# A Nanobody on a HicB-like Antitoxin, Substitution by Substitution

The target is a HicB-like antitoxin domain from Cyanophyceae, a protein that in toxin-antitoxin systems typically neutralizes a partner toxin.

Target sequence: MKTFTAIIERDSQTNLYVGYVPGFPGAHSQGETLDELQQNLREVIEMLLEDTEPIFETEFIGTQQIILHSA

The binder is a nanobody, a single antibody domain that binds mainly through three loops, CDR1, CDR2 and CDR3. Residues are numbered sequentially along each chain.

Starting nanobody: EVQLQESGGGLVQAGGSLRLSCAASGSISGLITMGWYRQAPGKQREVVAVINTLDHTEYVDSVKGRFTISRDNAKNTVYLQMNSLKPEDTAVYYCNVIYIRGGVRREWGKGTLVTVSS

In silico complex, binder last:
């Protein structure tokens, strides 16, 4: 079993969800719902893994809030 | 059904620059990414650069800072600006598109040869 972490954004112009796997070149997808995005991204990842062994250029560690304290 | 046409390859001296272009036939419904891959003789095809519909870009480490991918939505065209070229960049460069049509699909261009001489 392999797991991948996706960063998900929403394009405000199209209202599509856009996702990608950090450090995995080409592992991007989109969907009208989060479920559709997940299914489409799974298909992209499966396709990429069939071509070559995966080469992860970076490791996803997490997210962190950066707070600016302005007056 | 989507057809891709690359151009811009050729012979260049080390340190030089080339710009590759790839035009897609017609509109691409369900576009996910456009990108460039390369294959040197005797090696596996490898990713060079990818761009998505939010213009997020990715590069293989060996080209970061030297190559820039961009696209023109109106013309369904993706570009690869290659600067500071090295002999190890010599390869056939392939345009690639990934899109959704009943499922995820991928199309490849015919390739354009880039030769970098020392």
């Amino acid at each position: 079993m392999k797991t991948f972490t996706a960063i998900i954004e929403r394009d405000s112009q199209t209202n599509l969800y856009v996702g990608y796997v950090p450090g995995f070149p080409g592992a991007h997808s989109q969907g009208e719902t989060l479920d559709e995005l997940q299914q489409n991204l799974r298909e992209v990842i499966e396709m990429l893994l069939e071509d070559t062994e995966p080469i992860f250029e970076t490791e996803f560690i997490g997210t962190q809030q950066i707070i600016l304290h302005s007056a | 059904e989507v057809q891709l046409q690359e151009s811009g390859g050729g012979l260049v001296q080390a340190g030089g620059s080339l710009r590759l272009s790839c035009a897609a036939s017609g509109s691409i419904s369900g576009l996910i990414t456009m990108g460039w891959y390369r294959q040197a003789p005797g090696k596996q095809r490898e990713v060079v650069a990818v761009i998505n519909t939010l213009d997020h870009t990715e590069y293989v480490d060996s080209v970061k800072g030297r190559f820039t991918i961009s696209r023109d939505n109106a013309k369904n065209t993706v570009y690869l600006q290659m600067n500071s070229l090295k002999p190890e960049d010599t390869a056939v460069y392939y345009c690639n598109v990934i899109y959704i049509r009943g499922g995820v699909r991928r199309e490849w261009g015919k390739g354009t040869l880039v030769t970098v001489s020392s």

Every structure and every effect on binding described here was calculated, not measured at the bench.

In the starting model, CDR2 lies over the target's strands. Binder Leu54 rests against target Asp11 and Val18, while binder Asn52 and Glu58 hydrogen-bond to target His28. CDR3 covers a target helix: binder Val104 nestles among Asn40, Glu43, Val44 and Met47, and binder Arg106 forms a salt bridge with Asp51. CDR1 adds contacts to target His28, Ser29 and Gln30. Each variant below is built on the running best, the most favorable design so far by prediction.

## 1. G30R, L31V, H56Y and V104I

This variant combines G30R and L31V in CDR1, H56Y in CDR2 and V104I in CDR3. Together they are predicted to be advantageous, and the variant becomes the running best. Gly30 has little contact with the target, whereas Arg30 forms a salt bridge with target Glu32. Tyr56 keeps the hydrogen bond to target Glu9 and adds contact with Tyr20. Val31 and Ile104 preserve the contacts of the residues they replace. The new charge pairing may contribute, but the four effects cannot be separated.

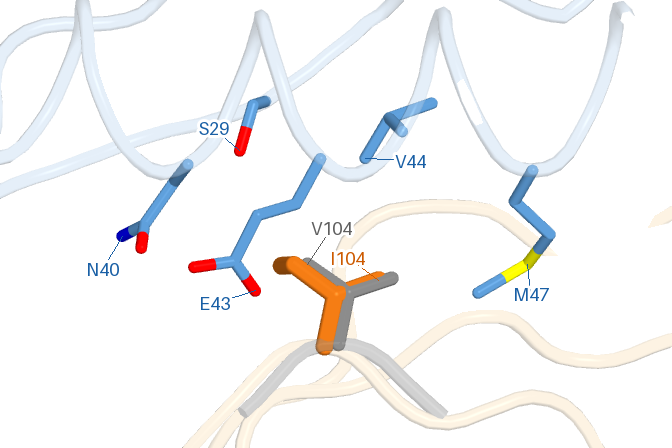
Close-up of V104I, with the old side chain in gray, the new one in orange and target residues Ser29, Asn40, Glu43, Val44 and Met47 in blue. Only one of the repeated predictions is pictured each time, with dashes for its possible hydrogen bonds; the text follows the consensus of the predictions, so the two can differ.

## 2. Y56H

Here CDR2 residue Tyr56 returns to histidine. The substitution is predicted to be tolerated, with affinity about level, so the running best stays. His56 gives up the hydrogen bond to target Glu9 but still touches Tyr20 and now reaches His28. Neighboring Leu54 also gains contact with Glu9. Both side chains are aromatic and polar, which may be why the exchange costs little.

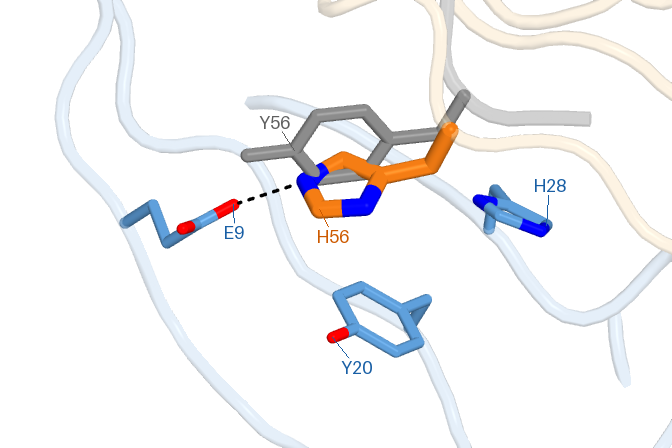
Close-up of Y56H with target residues Glu9, Tyr20 and His28.

## 3. I32H, L54F and Y59K

I32H falls in CDR1, L54F and Y59K in CDR2. Predicted affinity falls, and the running best is kept. Ile32 sits against target His28 and Ser29, but His32 makes only slight contact with His28. Phe54 keeps Asp11 and Val18 and adds His28, while Lys59 has no lasting contact. Elsewhere, binder Arg30 loses its salt bridge with target Glu32, and Asn52 its hydrogen bond to His28. Replacing greasy Ile32 with a more polar residue may hurt, though the three substitutions are not isolated.

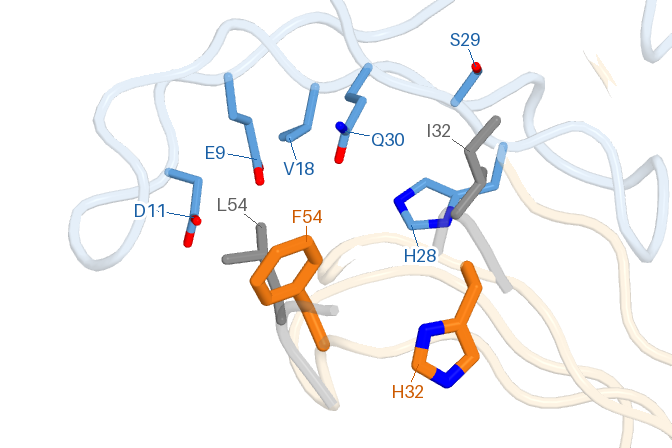
Close-up of L54F and I32H with target residues Glu9, Asp11, Val18, His28, Ser29 and Gln30.

## 4. V31A, V50I and N52S

This variant carries V31A in CDR1 with V50I and N52S in CDR2. The set is computed to be neutral, leaving the running best in place. Ala31 loses the backbone hydrogen bond to target Gln30 that Val31 makes. Ile50 still covers Gly26, and Ser52 still touches His28 without the hydrogen bond of Asn52. All three replacements stay close in character to the originals, which may explain the small net effect.

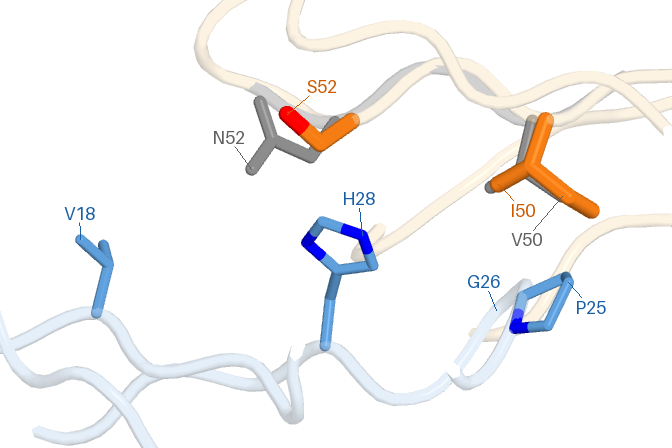
Close-up of N52S and V50I with target residues Val18, Pro25, Gly26 and His28.

## 5. Y59F

This single substitution removes the hydroxyl from Tyr59, at the end of CDR2. It is predicted to be harmless, with no real change in affinity and no change of running best. Tyr59 only grazes target Glu57, and Phe59 has no lasting contact at all. With so little interaction to lose, a neutral result is unsurprising.

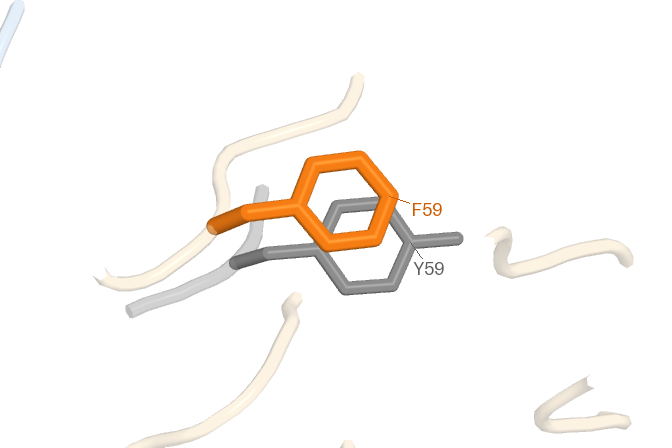
Close-up of Y59F, where no target residue is close enough to be drawn.

## 6. R106Q

In CDR3, Arg106 becomes glutamine. The substitution is predicted to be tolerated, and the running best remains. Arg106 lies against target Met47 and forms a salt bridge with Asp51. Gln106 keeps the Met47 contact and hydrogen-bonds to Asp51 instead. A neutral polar side chain may therefore preserve enough of the interaction, even without the charge.

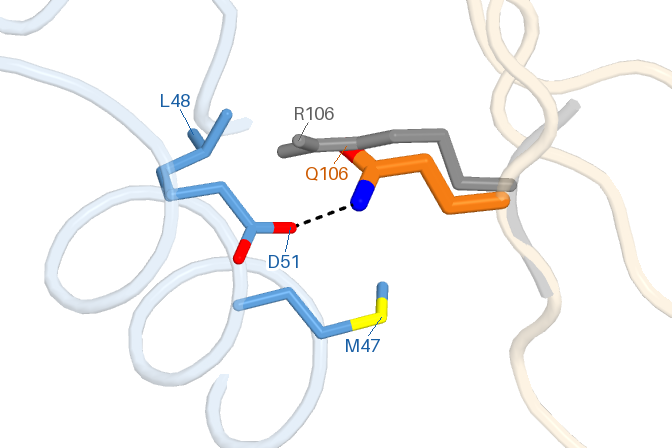
Close-up of R106Q with target residues Met47, Leu48 and Asp51.

## 7. S29F, Y56H and I104A

S29F is in CDR1, Y56H in CDR2 and I104A in CDR3. The combination is expected to enhance affinity and becomes the running best. Neither Ser29 nor Phe29 holds a lasting target contact. His56 retains Tyr20, and Ala104 retains Glu43, Val44 and Met47 while losing Asn40 and a backbone hydrogen bond to Glu43. Binder Thr33 gains a hydrogen bond to target His28. Y56H alone was neutral in the earlier background, so the gain may lie with the other two or with the combination; the contacts do not settle it.

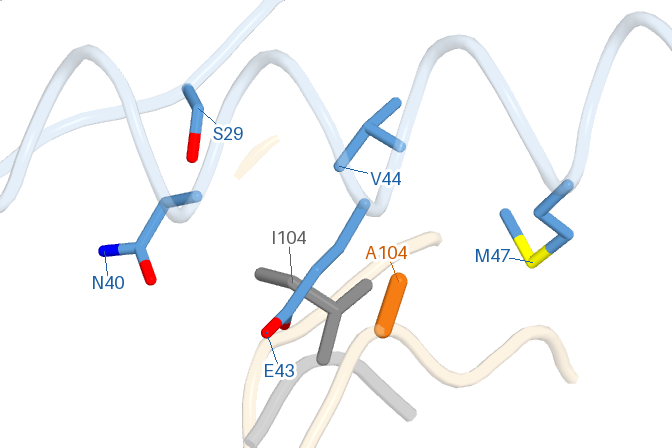
Close-up of I104A with target residues Ser29, Asn40, Glu43, Val44 and Met47.

## 8. T33S, L54N, Y59F and R105E

The substitutions are T33S in CDR1, L54N and Y59F in CDR2, and R105E in CDR3. Together they are predicted to be strongly damaging, so the running best stands. Ser33 still touches target His28 but loses the hydrogen bond of Thr33. Asn54 hydrogen-bonds to Glu9 and keeps Val18, yet gives up Asp11. Phe59 and Glu105 make as little contact as their predecessors. Putting a polar side chain where Leu54 meets Val18 is a plausible cost, but the variant does not isolate it.

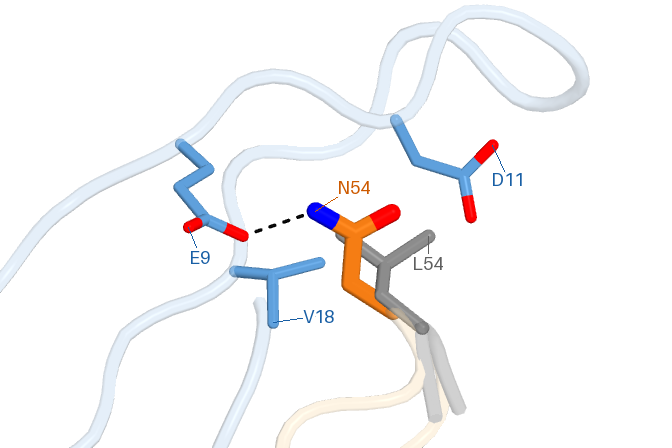
Close-up of L54N with target residues Glu9, Asp11 and Val18.

## 9. I32L, V50A, Y59L and G103S

I32L lies in CDR1, V50A and Y59L in CDR2, and G103S in CDR3. Predicted affinity falls sharply, and the running best is unchanged. Leu32 shifts from target His28 toward Gln30 while keeping Ser29. Ala50 keeps Pro25 but loses His28. Leu59 has no lasting contact, and Ser103 only brushes Glu43, as Gly103 does. The smaller Ala50 may leave His28 less well covered, though the blame cannot be assigned.

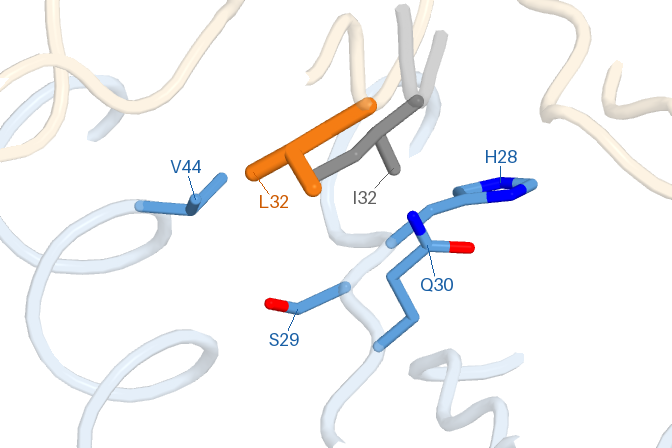
Close-up of I32L with target residues His28, Ser29, Gln30 and Val44.

## 10. T33I, T53Y, E58I and A104G

T33I affects CDR1, T53Y and E58I affect CDR2, and A104G affects CDR3. The set is computed to be highly unfavorable, and the running best is retained. In that design, Thr33 and Thr53 hydrogen-bond to target His28 and Gln30, Glu58 bonds to the backbone of Gly23, and Ala104 touches Glu43, Val44 and Met47. The variant's placement is too uncertain to read new contacts. Losing polar groups at three positions may contribute.

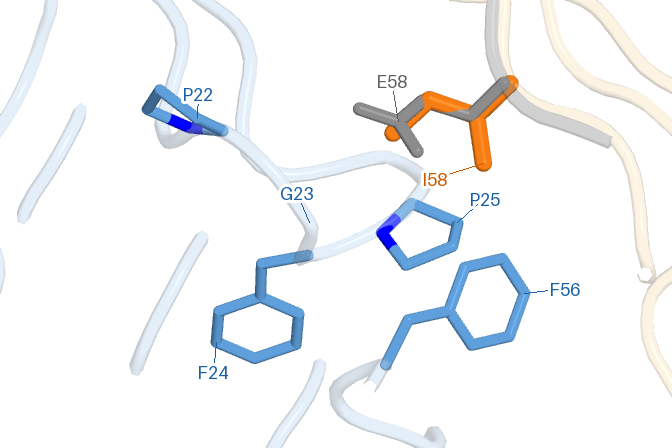
Close-up of E58I, with the variant laid onto the earlier design's pose, and target residues Pro22, Gly23, Phe24, Pro25 and Phe56.

## 11. T53V, L54W, I98V and I100R

T53V and L54W change CDR2; I98V and I100R change CDR3. Together they are predicted to be severely harmful, and the running best holds. There, Thr53 hydrogen-bonds to target Gln30, Leu54 fits against Glu9, Asp11 and Val18, Ile98 meets Val44 and Met47, and Ile100 meets Asn40. The model gives no dependable position for the variant. Tryptophan's bulk at position 54 is one possible problem among four changes.

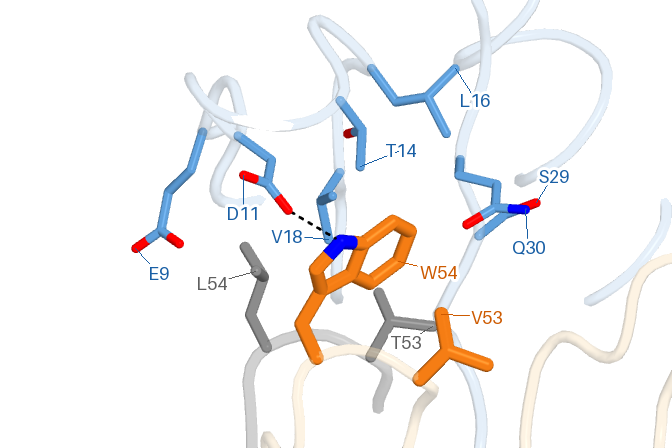
Close-up of L54W and T53V with target residues Glu9, Asp11, Thr14, Leu16, Val18, Ser29 and Gln30.

## 12. I100H

This single CDR3 substitution replaces Ile100 with histidine. It is predicted to be helpful, and the variant becomes the running best. Ile100 only rests against target Asn40. His100 keeps that contact and adds hydrogen bonds to Ser29 and Glu43. Because nothing else changes, the predicted gain belongs to this substitution, probably because histidine can hydrogen-bond to these polar neighbors and isoleucine's side chain cannot.

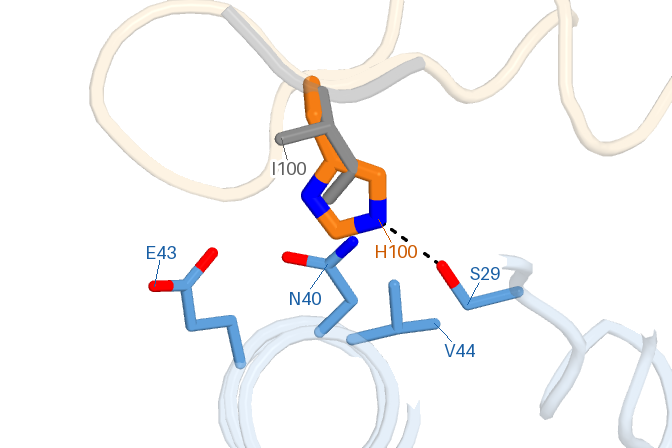
Close-up of I100H with target residues Ser29, Asn40, Glu43 and Val44.

## 13. R30L, T33R, V50P and I51R

R30L and T33R are in CDR1, V50P and I51R in CDR2. The combination is expected to reduce affinity greatly, leaving the running best in place. Before the change, Arg30 touches target Leu16, Thr33 hydrogen-bonds to His28, Val50 covers Pro25 and His28, and Ile51 grazes His28. The variant has no reliable modelled placement. Large arginines replacing Thr33 and Ile51 may crowd the region near His28, but this remains a guess.

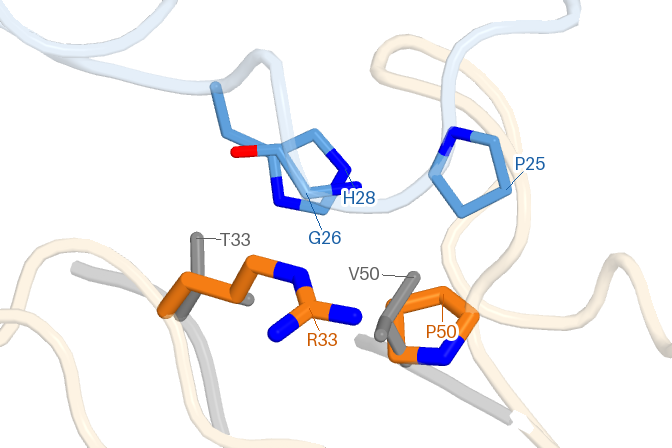
Close-up of T33R and V50P, with the variant laid onto the earlier design's pose, and target residues Pro25, Gly26 and His28.

## 14. R30G, V31L, E58D and H100L

CDR1 carries R30G and V31L, CDR2 carries E58D and CDR3 carries H100L. The set is predicted to be heavily damaging, and the running best survives. Gly30 loses contact with target Leu16, and Leu31 only skims Gln30. Asp58 exchanges a hydrogen bond to Gly23's backbone for bonds to Gly26's backbone and His28. Leu100 keeps Asn40 but loses both hydrogen bonds made by His100, a plausible part of the cost.

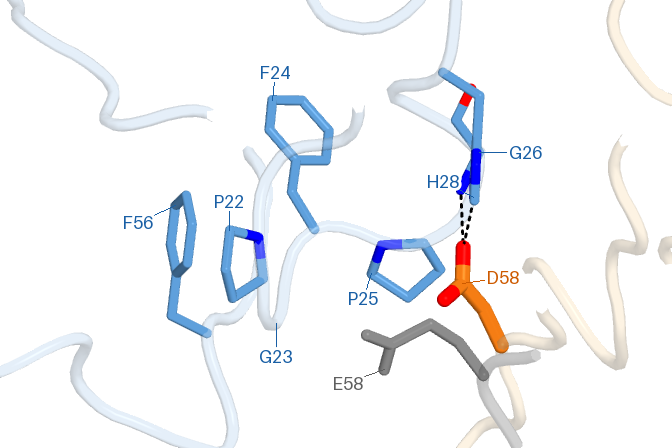
Close-up of E58D with target residues Pro22, Gly23, Phe24, Pro25, Gly26, His28 and Phe56.

## 15. N52L

In CDR2, Asn52 becomes leucine. This lone substitution is predicted to be very harmful, so the running best stays. Leu52 keeps target His28 and adds Val18, but its neighbors suffer: Thr53 loses its hydrogen bond to Gln30, Ile32 its contact with His28 and Leu54 its contact with Asp11. Leucine's greasy side chain may suit this spot poorly, whereas polar Ser52 was tolerated within an earlier set.

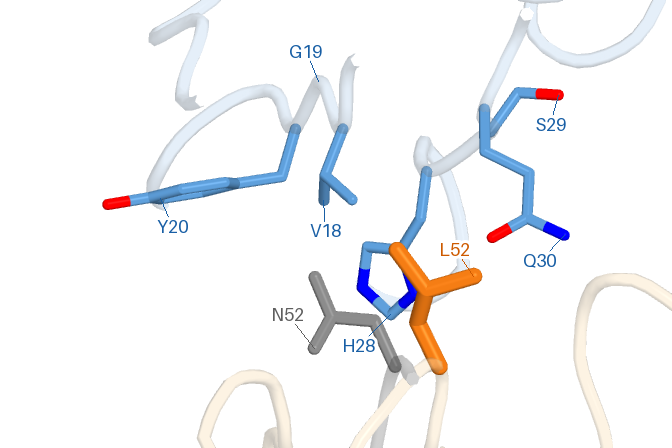
Close-up of N52L with target residues Val18, Gly19, Tyr20, His28, Ser29 and Gln30.

## 16. E58D

This variant tests E58D in CDR2 by itself. The substitution is predicted to be tolerated, with no change of running best. Asp58 still touches target Pro25 but loses the hydrogen bond to Gly23's backbone. Keeping the negative charge may be enough. The result also suggests that E58D alone does not account for the loss in variant 14.

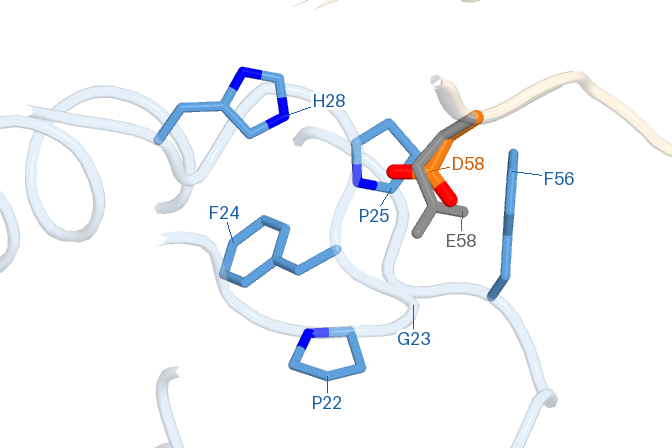
Close-up of E58D with target residues Pro22, Gly23, Phe24, Pro25, His28 and Phe56.

## 17. H56M

CDR2 residue His56 becomes methionine. Predicted affinity falls, and the running best is kept. Both side chains touch target Tyr20, so the direct contact looks unchanged. Around it, Asn52 and Glu58 gain hydrogen bonds to His28, while Thr33 loses one and Val50 loses contact with the same residue. Methionine lacks the aromatic ring shared by histidine and tyrosine, which may matter beside Tyr20.

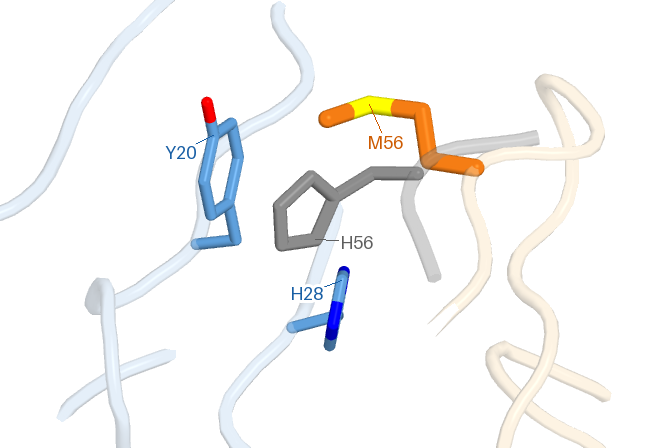
Close-up of H56M with target residues Tyr20 and His28.

## 18. L54Y

CDR2 residue Leu54 becomes tyrosine. The substitution is computed to be strongly unfavorable, and the running best remains. Tyr54 keeps target Asp11 and Val18 but loses Glu9. Nearby, Thr33 loses its hydrogen bond to His28, and Val50 its contact there. Tyrosine is bulkier than leucine, so it may fit this site less well.

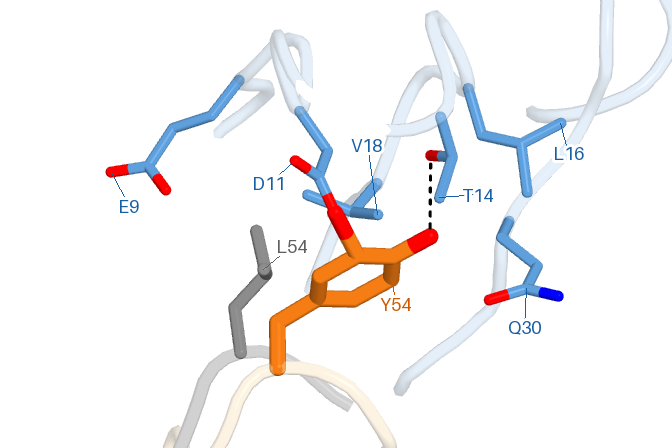
Close-up of L54Y with target residues Glu9, Asp11, Thr14, Leu16, Val18 and Gln30.

## 19. A104R

CDR3 residue Ala104 becomes arginine. This is predicted to be severely damaging, and the running best is unchanged. Arg104 keeps target Glu43, Val44 and Met47 and even hydrogen-bonds to Glu43's backbone, but His100 loses its own bond to Glu43. The added contact evidently does not compensate in the model; arginine's size may be the difficulty.

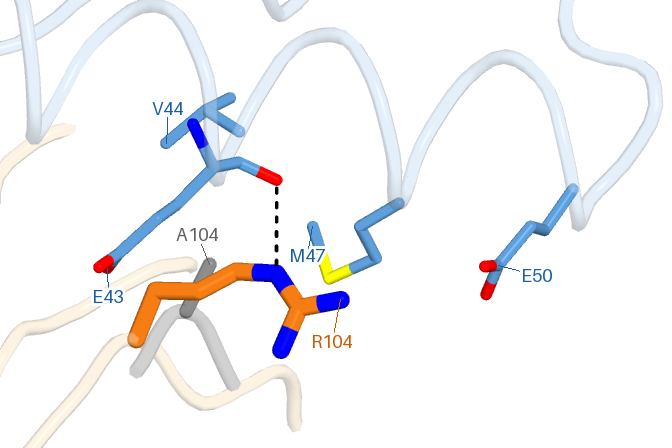
Close-up of A104R with target residues Glu43, Val44, Met47 and Glu50.

## The final design

The best design overall is variant 12. Relative to the start, it carries S29F, G30R, L31V, I100H and V104A, with His56 back as it began. Its predicted affinity is far better than the starting design's, though confidence in the modelled interface is only moderate.

Final nanobody: EVQLQESGGGLVQAGGSLRLSCAASGSIFRVITMGWYRQAPGKQREVVAVINTLDHTEYVDSVKGRFTISRDNAKNTVYLQMNSLKPEDTAVYYCNVIYHRGGARREWGKGTLVTVSS

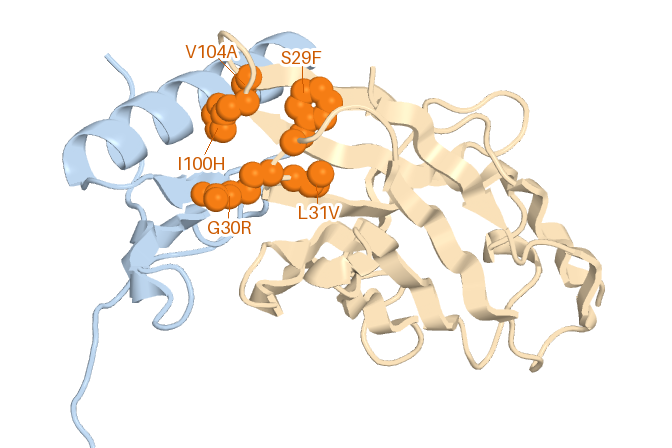
The whole final complex, with the target in pale blue, the binder in pale orange and the side chains that differ from the start as orange spheres.

## What this target wants from a binder

The predictions favor a compact, greasy side chain at position 54, against target Glu9, Asp11 and Val18. Tyrosine there is strongly unfavorable alone, and phenylalanine, tryptophan and asparagine all appear in losing sets. Position 52, beside His28, favors a small polar residue: asparagine works, serine is tolerated in a set, and leucine is harmful.

Facing the helix, position 100 favors histidine, which can hydrogen-bond to Ser29 and Glu43. Position 104 favors a modest aliphatic residue near Val44 and Met47, and arginine should be avoided. Position 106 needs a polar partner for Asp51; glutamine matched arginine when tested.

At position 56, an aromatic residue suits Tyr20 better than methionine. Position 58 accepts either acidic residue, while isoleucine appears only in a losing set. Position 59 has little contact and tolerates phenylalanine.

Around His28, the evidence is less certain. Thr33, Ile32 and Val50 are sensible to keep, since most replacements occur in losing sets, but none was tested alone. The gains involving Arg30 and Phe29 also came in combinations, so their separate value remains open.